# Redesigning a nanobody against RsfS

The target is the ribosomal silencing factor RsfS from Eubacteriaceae.

Target sequence: MIIINPEEFVKKVEGWIEDKSGIDIQSINITELSSIANYFVIASGSSDRQVKAIADNIEHEAKLLEIFPKGIEGQREGRWILLDFYDVIIHIFHEEERGLYNLEELWKDGIVSR

Starting nanobody, numbered sequentially along the chain: EVQLVESGGGLVQPGRSLTLSCAASGFTFRLYVDGWYRQAPGKQRELVAAIADRATYYADSVKGRFTISRDNAKNSIYLQMNSLRPEDTALYYCARGYLGANSEDLAYWGQGTQVTVSS

The two are predicted to dock like this:
């Protein structure tokens, strides 16, 4: 079981994404929208290879802290990779796919009364 | 294997209401988004509404008229459609996936139910 504070883990993940030149990094606090997880972290890479490298780096760096994901999806194609770290769910998109998934809007609109 | 089956479509007059239902079965994801999409002849499929735990989304064209809801105990998703207009005519699909809206790669789709709004 992961014991690290989810907010602290999010900050580490953001750094690990930056270390591999990930772009458009967005972290979303979904604690009020979900009882299942606390945060989404969303970022993009410019190629399938970079998307895979970002995801691999997150998994590698987390392992060094003894933090292991519940699961990882989408690794084969490198267009969209999901890393499920229990309280923190990470989505790495190829930048061409990012505009097709309005994940931030869905979750923010659910919190904010407009 | 996740299966989604829509029902409740039909022919209705403008201004009337319909409720669409989607029965889901099979393995489900830990955190998932359910959505209703529609496709009119000759048009691209568009997201109508989505729901994920306590978060909801509505397309501007249906905001205030349509309401999405989910009953986790029955593993069912509903779309209440009020004040129907001819432009709401479409084949309506439900879908379930990890993310909102637009990914065919990580989502499961139903077969669709036809809604026709006409005099």
């Amino acid at each position: 079981m992961i014991i690290i504070n989810p907010e602290e883990f999010v900050k580490k993940v953001e750094g690990w994404i930056e270390d591999k030149s990930g772009i458009d990094i967005q972290s979303i606090n979904i604690t009020e929208l979900s009882s299942i997880a606390n945060y989404f972290v969303i970022a993009s890479g410019s190629s399938d290879r970079q998307v895979k490298a970002i995801a691999d780096n997150i998994e590698h760096e987390a392992k060094l802290l003894e933090i292991f994901p519940k699961g990882i999806e989408g690794q084969r194609e490198g267009r969209w990779i999901l890393l499920d770290f229990y309280d923190v769910i990470i989505h790495i998109f190829h930048e061409e796919e990012r505009g097709l998934y309005n994940l931030e809007e869905l979750w923010k609109d659910g919190i904010v009364s407009r | 294997e996740v299966q989604l089956v829509e029902s409740g479509g039909g022919l209705v007059q403008p201004g009337r209401s319909l409720t669409l239902s989607c029965a889901a079965s099979g393995f489900t994801f830990r955190l998932y988004v359910d959505g209703w999409y529609r496709q009119a002849p000759g048009k691209q499929r568009e997201l109508v509404a989505a729901i994920a735990d306590r978060a909801t989304y509505y397309a501007d064209s249906v905001k205030g008229r349509f309401t999405i809801s989910r009953d986790n105990a029955k593993n069912s998703i509903y779309l209440q459609m009020n004040s129907l207009r001819p432009e709401d005519t479409a084949l309506y699909y439900c879908a379930r996936g990890y993310l909102g809206a637009n990914s065919e790669d990580l989502a499961y789709w139903g077969q669709g139910t036809q809604v026709t709004v006409s005099s």

All structures and binding outcomes here are computed predictions, and none has been tested by experiment.

## 1. E104K and L106M

Against the starting design, our current lead, this mutant is predicted to bind far more weakly. In the binder's CDR3 loop, L106 rests against target W80, while E104 has no steady partner. The replacements reverse a charge and introduce a more flexible side chain, but the mutant has no reliable pose to show which matters.

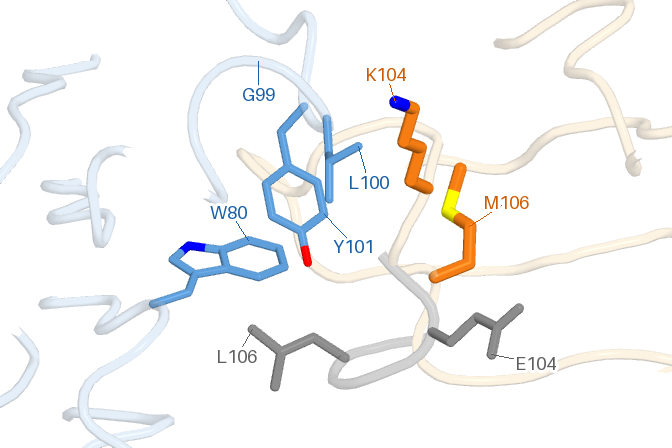
E104K and L106M overlaid on the lead's pose, with old side chains gray, new ones orange, and target W80, L100 and Y101 blue. These views use one predicted model apiece and draw its polar contacts as dashes; only those that persist from model to model count as bonds in the text.

## 2. L106M

The binder bearing only L106M is expected to stick less well than the current lead. Its placement is uncertain, though branched leucine may suit target W80 better than flexible methionine in this setting. The loss is smaller than before, suggesting that E104K adds harm of its own.

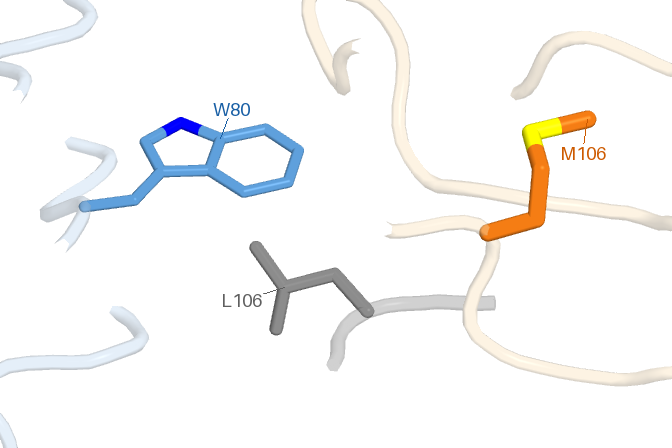
L106M overlaid on the lead's pose beside target W80.

## 3. A55W and L106M

This pair shows a loss in predicted affinity. Binder A55, in CDR2, only grazes target L33 and L106, and tryptophan offers much more hydrophobic surface. No dependable pose emerges, so we learn only that it fails to rescue L106M.

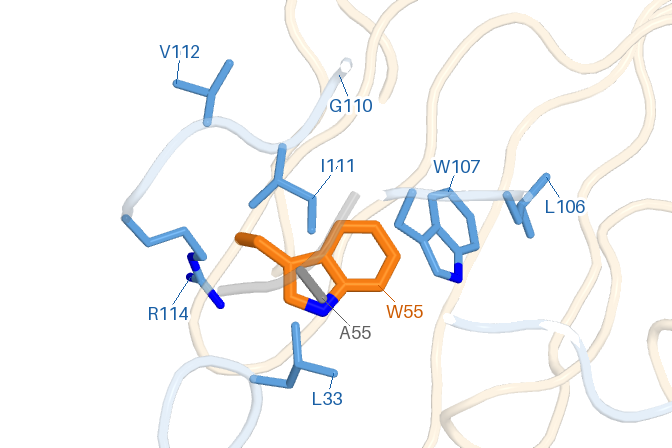
A55W with target L33, L106 and W107.

## 4. L99F and L106I

With these CDR3 replacements, predicted binding suffers. Binder L99 lightly brushes target H91 and L103, while binder L106 meets target W80. Both positions stay hydrophobic, so shape may be the problem, but the mutant's contacts are unresolved.

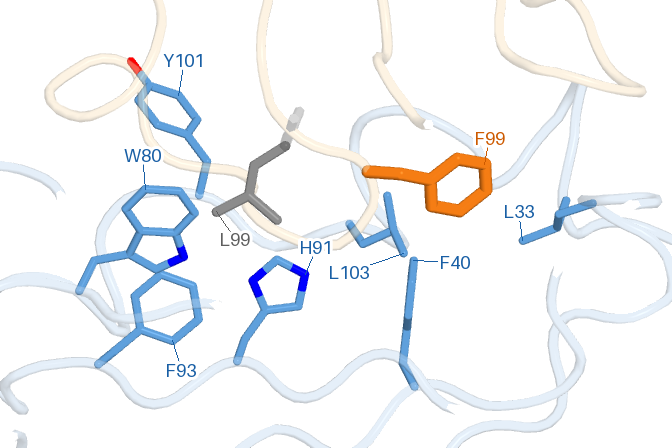
L99F among target F40, W80, H91 and L103.

## 5. D53R

Swap in D53R and the nanobody becomes a much weaker binder in the prediction. Its CDR2 residue D53 sits against target S34 and hydrogen-bonds to the backbone of S35. Long, positive arginine probably cannot mimic that short hydrogen-bond acceptor, and the mutant finds no convincing pose.

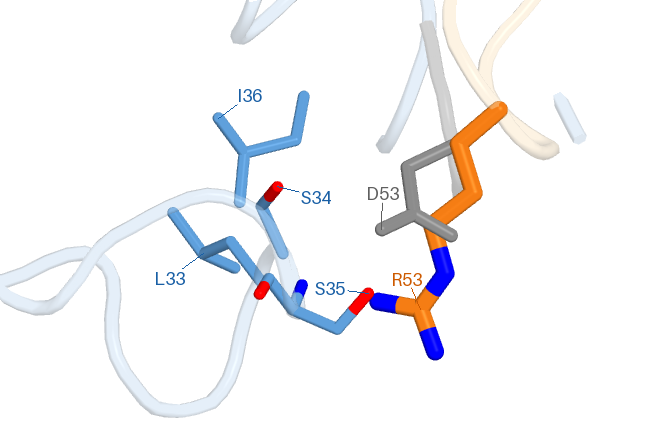
D53R beside target L33, S34, S35 and I36.

## 6. L99D and S103G

Compared with the current lead, this mutant is predicted to be worse. In CDR3, L99 skims target H91 and L103, and S103 skims target Y101. Aspartate may bring charge too near a hydrophobic surface, or glycine may loosen the loop. Without a trustworthy pose, both remain guesses.

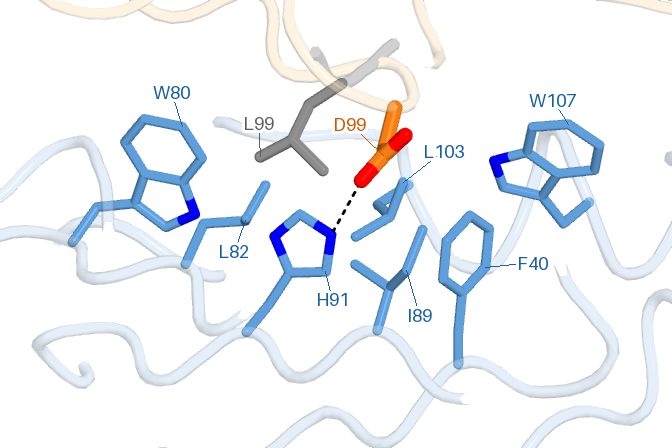
L99D among target F40, W80, H91 and L103.

## 7. L31Y

The L31Y mutant is predicted to bind far more weakly than the current lead. Binder L31, in CDR1, nestles against target I36 and I89, a natural match of aliphatic side chains. Tyrosine may be too long for that space, although its position cannot be established.

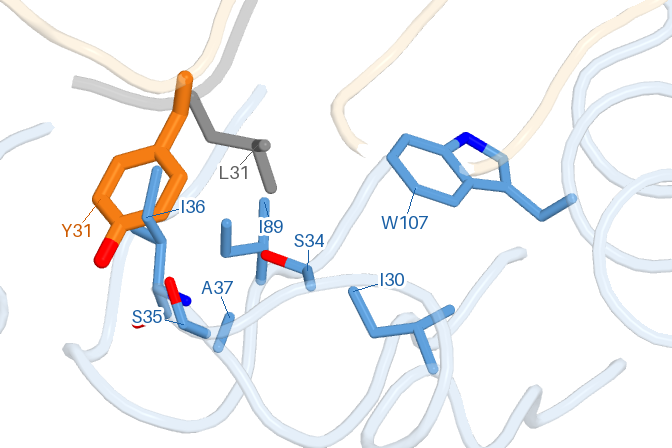
L31Y overlaid on the lead's pose near target S35, I36 and I89.

## 8. T56H and Y98R

The binder bearing this pair is expected to hold the target less well. Its CDR3 residue Y98 hydrogen-bonds to target E73 and lies against E73 and L82, while CDR2's T56 hardly reaches target L106. Arginine could pair with glutamate, but no clear pose supports that. Losing the aromatic ring may matter, though T56H could contribute.

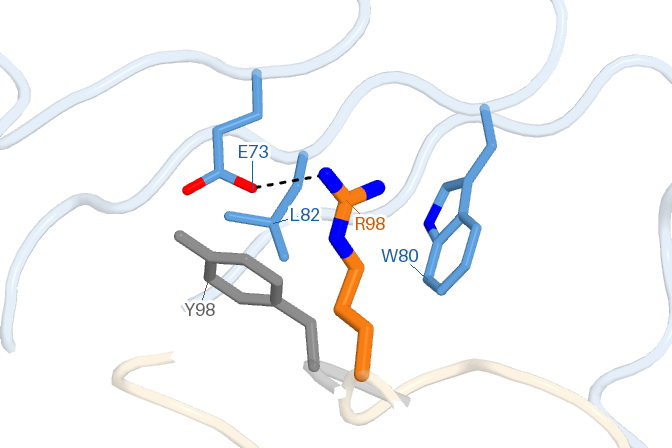
Y98R with target E73, W80 and L82.

## 9. S103F

S103F brings a loss in computed affinity. Binder S103 makes only glancing contact with target Y101, and phenylalanine could in principle stack on that ring. The mutant has no settled placement, so contacts do not explain the loss.

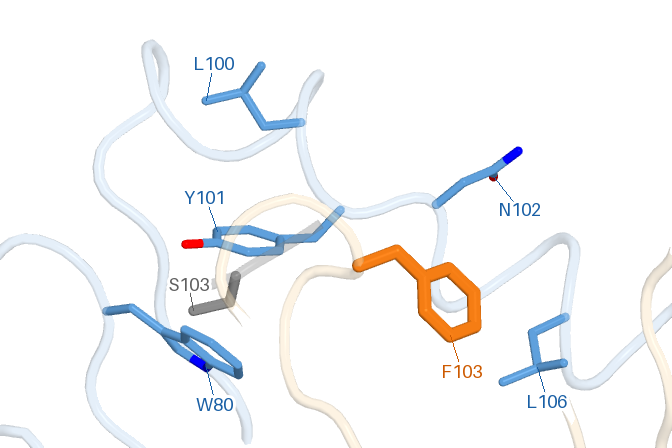
S103F overlaid on the lead's pose near target L100 and Y101.

## 10. D53N and Y57F

With these CDR2 replacements, predicted binding suffers badly. D53N removes the charge beside target S34 and S35, while Y57F removes the hydroxyl from a ring lying against target E105 and L106. The new pose is uncertain. Together with D53R, this hints that aspartate matters, but Y57F may share the blame.

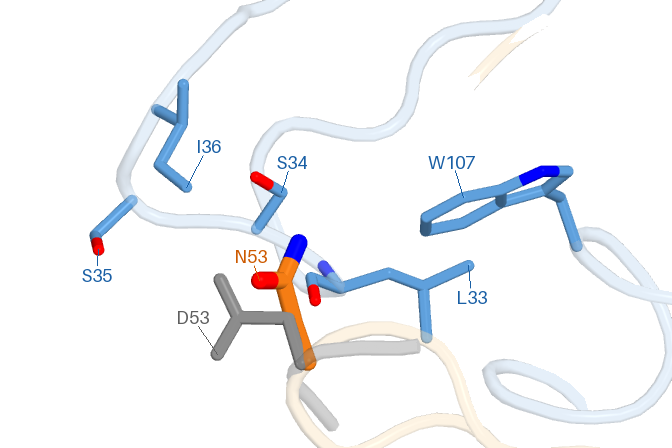
D53N overlaid on the lead's pose beside target S34 and S35.

## 11. A55F

Swap in A55F and the result is a weaker predicted binder, with no reliable pose. Alanine's light contact with target L33 and L106 need not mean there is room for a rigid aromatic ring. The starting design remains the current lead.

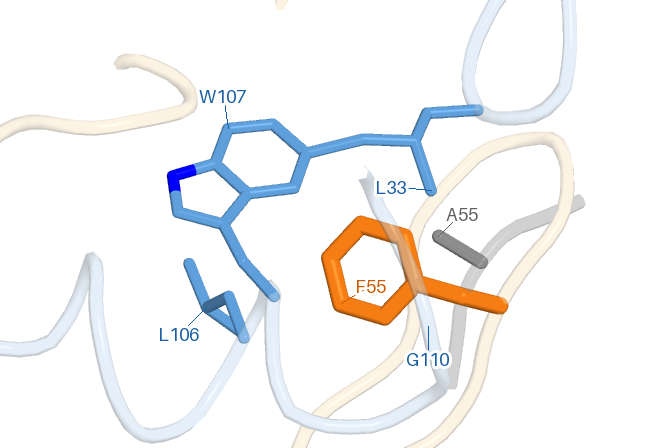
A55F with target L33, L106, W107 and G110.

## 12. G97L and L106M

Set against the current lead, this mutant is predicted to be better, and both replacements carry forward. Binder G97, in CDR3, has no steady contact, whereas leucine reaches the rings of target W80 and Y101. Binder M106 keeps the contact with target W80 and adds E73 and L82.

The pose also shifts. Binder V33 gains target W107, and binder A101 gains target G71 and E73. Meanwhile, binder R30 gives up its contact with target K70, its salt bridge to D84 and its hydrogen bond to the Y86 backbone.

Since L106M alone is unfavorable, G97L makes the difference, perhaps by supporting a pose that suits methionine. Whether G97L would help alone is unknown.

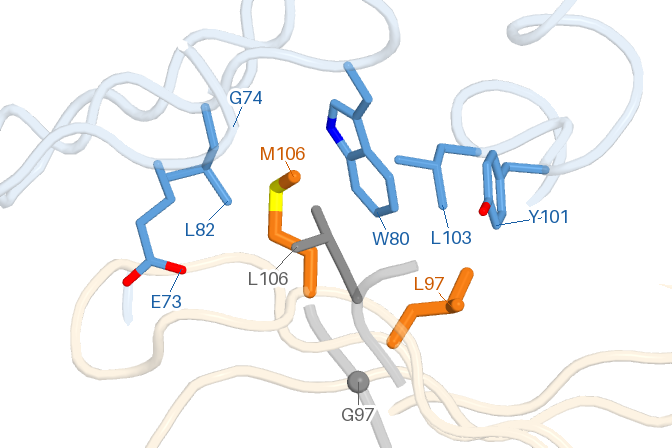
G97L and L106M with target E73, W80, L82 and Y101.

## 13. L31H and V33L

This mutant and the current lead are predicted to bind about equally, so the lead stays. In CDR1, histidine at 31 keeps target I36 but trades F40 for the more polar S35. Leucine at 33 keeps target L106 and loses W107. Binder D53 gains hydrogen bonds to target S34 and the S35 backbone, which may offset the lost hydrophobic contact.

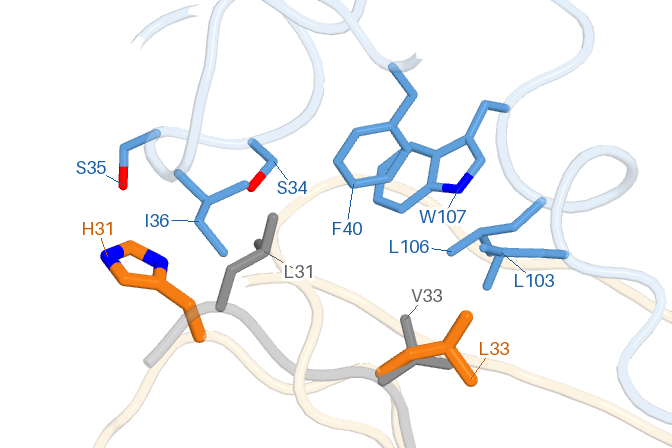
L31H and V33L with target S35, I36, F40, L106 and W107.

## 14. A50F

The binder bearing A50F is expected to stick about as well as the current lead, and the replacement is not kept. This CDR2 position already touches target L106, and phenylalanine adds target L103. The ring seems to fit, but extra hydrophobic contact brings no evident benefit.

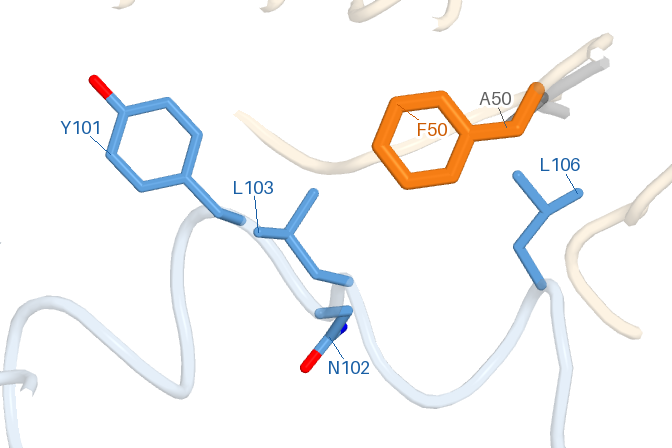
A50F near target Y101, L103 and L106.

## 15. G100F and M106Y

This pair shows a large loss in predicted affinity. Binder G100, in CDR3, just brushes target L82, D84 and I89, while M106 fits against target E73, W80 and L82. Either new ring could crowd the interface, and with no credible pose their effects cannot be separated.

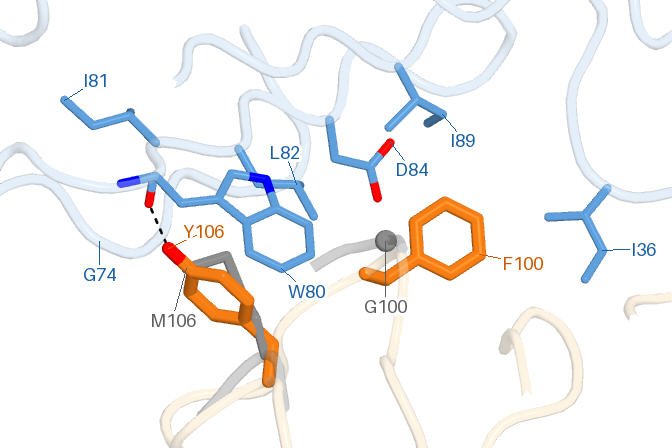
G100F and M106Y with target I36, W80, L82 and D84.

## 16. L99A and M106D

With these replacements, modeled binding suffers heavily. In the current lead, binder L99 is surrounded by target F40, W80, H91, L103 and W107, whereas alanine reaches only W80 and L82. Aspartate at binder 106 loses methionine's hold on target E73, W80 and L82, plausibly because negative charge suits neither the glutamate nor its hydrophobic neighbors.

The pose shifts, and binder V33 and A101 lose their recently gained contacts. Binder L31 meets target L82, and binder R30 regains its salt bridge to target D84 while approaching the like-charged K70. These gains apparently cannot replace the lost packing.

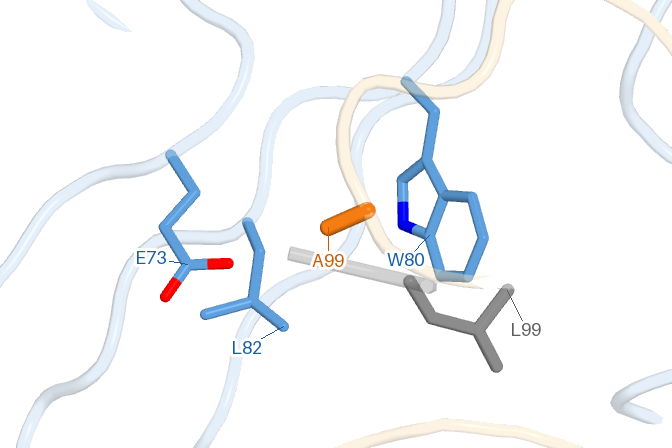
L99A near target E73, W80 and L82, with the old binder overlaid on the new pose.

## 17. A101G

Swap in A101G and the nanobody ends up a weaker predicted binder. Its CDR3 alanine lies against target G71, E73 and D84. Glycine retains the backbone hydrogen bond to D84 but loses that packing, suggesting that one methyl group matters, whether by filling space or by restraining the loop.

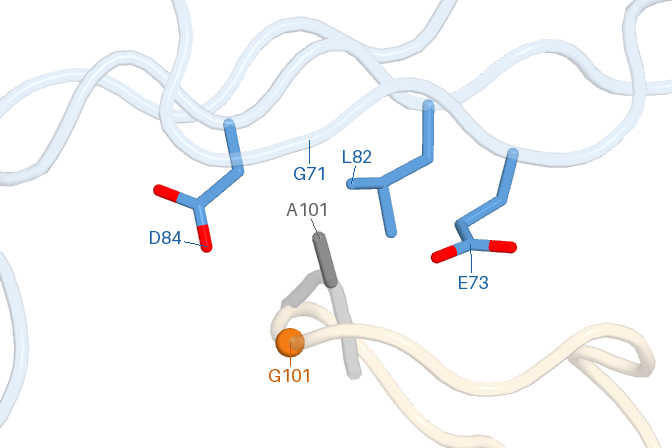
A101G with target G71, E73, L82 and D84.

## 18. A55L and D105Y

Next to the current lead, this mutant is predicted to be roughly equivalent, and neither replacement is kept. Binder A55 touches only target L106, while leucine also reaches L33, W107, G110 and V112. Binder position 105, in CDR3, has no steady contact before or after. The contacts do not explain why the broader footprint yields no gain.

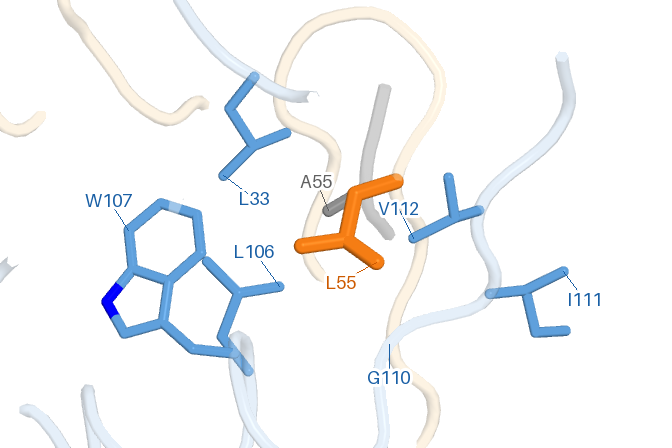
A55L with target L33, L106, W107, G110 and V112.

## 19. G100Y

The G100Y mutant is predicted to bind more tightly than the current lead and takes its place. Where glycine only skirts target L82, D84 and I89, tyrosine rests against target I36. The ring may help by covering that hydrophobic side chain, and replacing glycine may steady CDR3. This makes M106Y the likelier culprit in mutant 15, although phenylalanine and tyrosine need not behave alike.

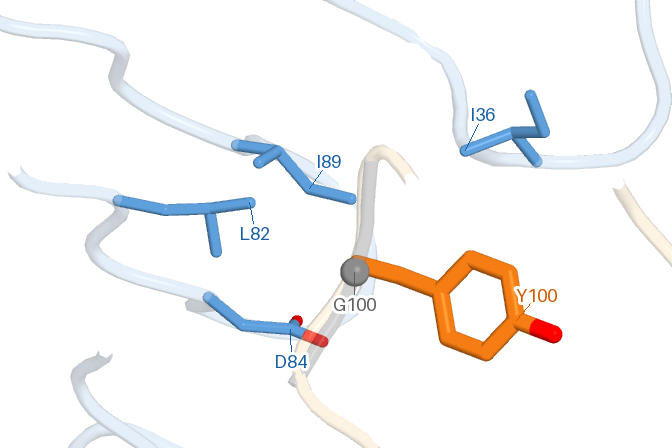
G100Y with target I36, L82, D84 and I89.

## The final design

The best design carries G97L, G100Y and L106M. It is predicted to bind far better than the start, with moderate confidence in the modeled interface.

Final sequence: EVQLVESGGGLVQPGRSLTLSCAASGFTFRLYVDGWYRQAPGKQRELVAAIADRATYYADSVKGRFTISRDNAKNSIYLQMNSLRPEDTALYYCARLYLYANSEDMAYWGQGTQVTVSS

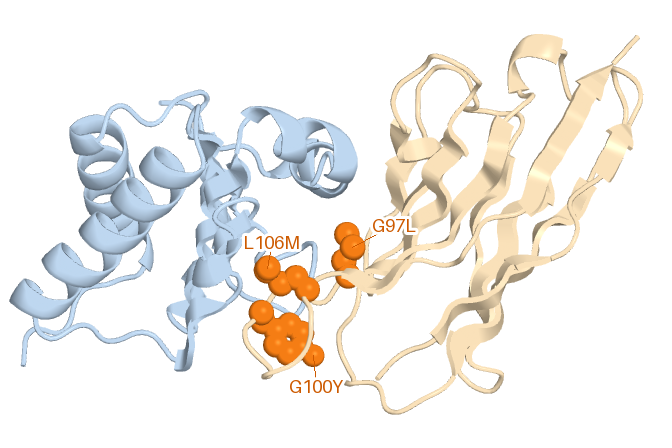
The final complex, with the target pale blue, the binder pale orange and side chains that differ from the start as orange spheres.

## What RsfS wants from a binder

The predictions favor a hydrophobic CDR3 spread across the target's strands and neighboring helical residues. Binder L99 occupies the patch formed by target F40, W80, H91, L103 and W107. Binder L97 meets target Y101, as do framework residues Y37 and W109. With L97 present, flexible M106 suits target W80 and L82. Alanine is preferred to glycine at binder 101, and tyrosine at binder 100 reaches target I36.

Outside CDR3, the predictions favor keeping binder L31 against target I36, D53 hydrogen-bonded to target S34 and S35, and V33 and Y57 against target L106.

They disfavor arginine at binder 53, tyrosine at 31, and phenylalanine at 55 or 103, at least in the starting design. Shrinking binder L99 while making 106 acidic is also costly. Added contact at binder 50 or 55 brings no predicted gain in these mutants, so the most promising place for extra hydrophobic bulk is where CDR3 starts with glycines, at 97 and 100.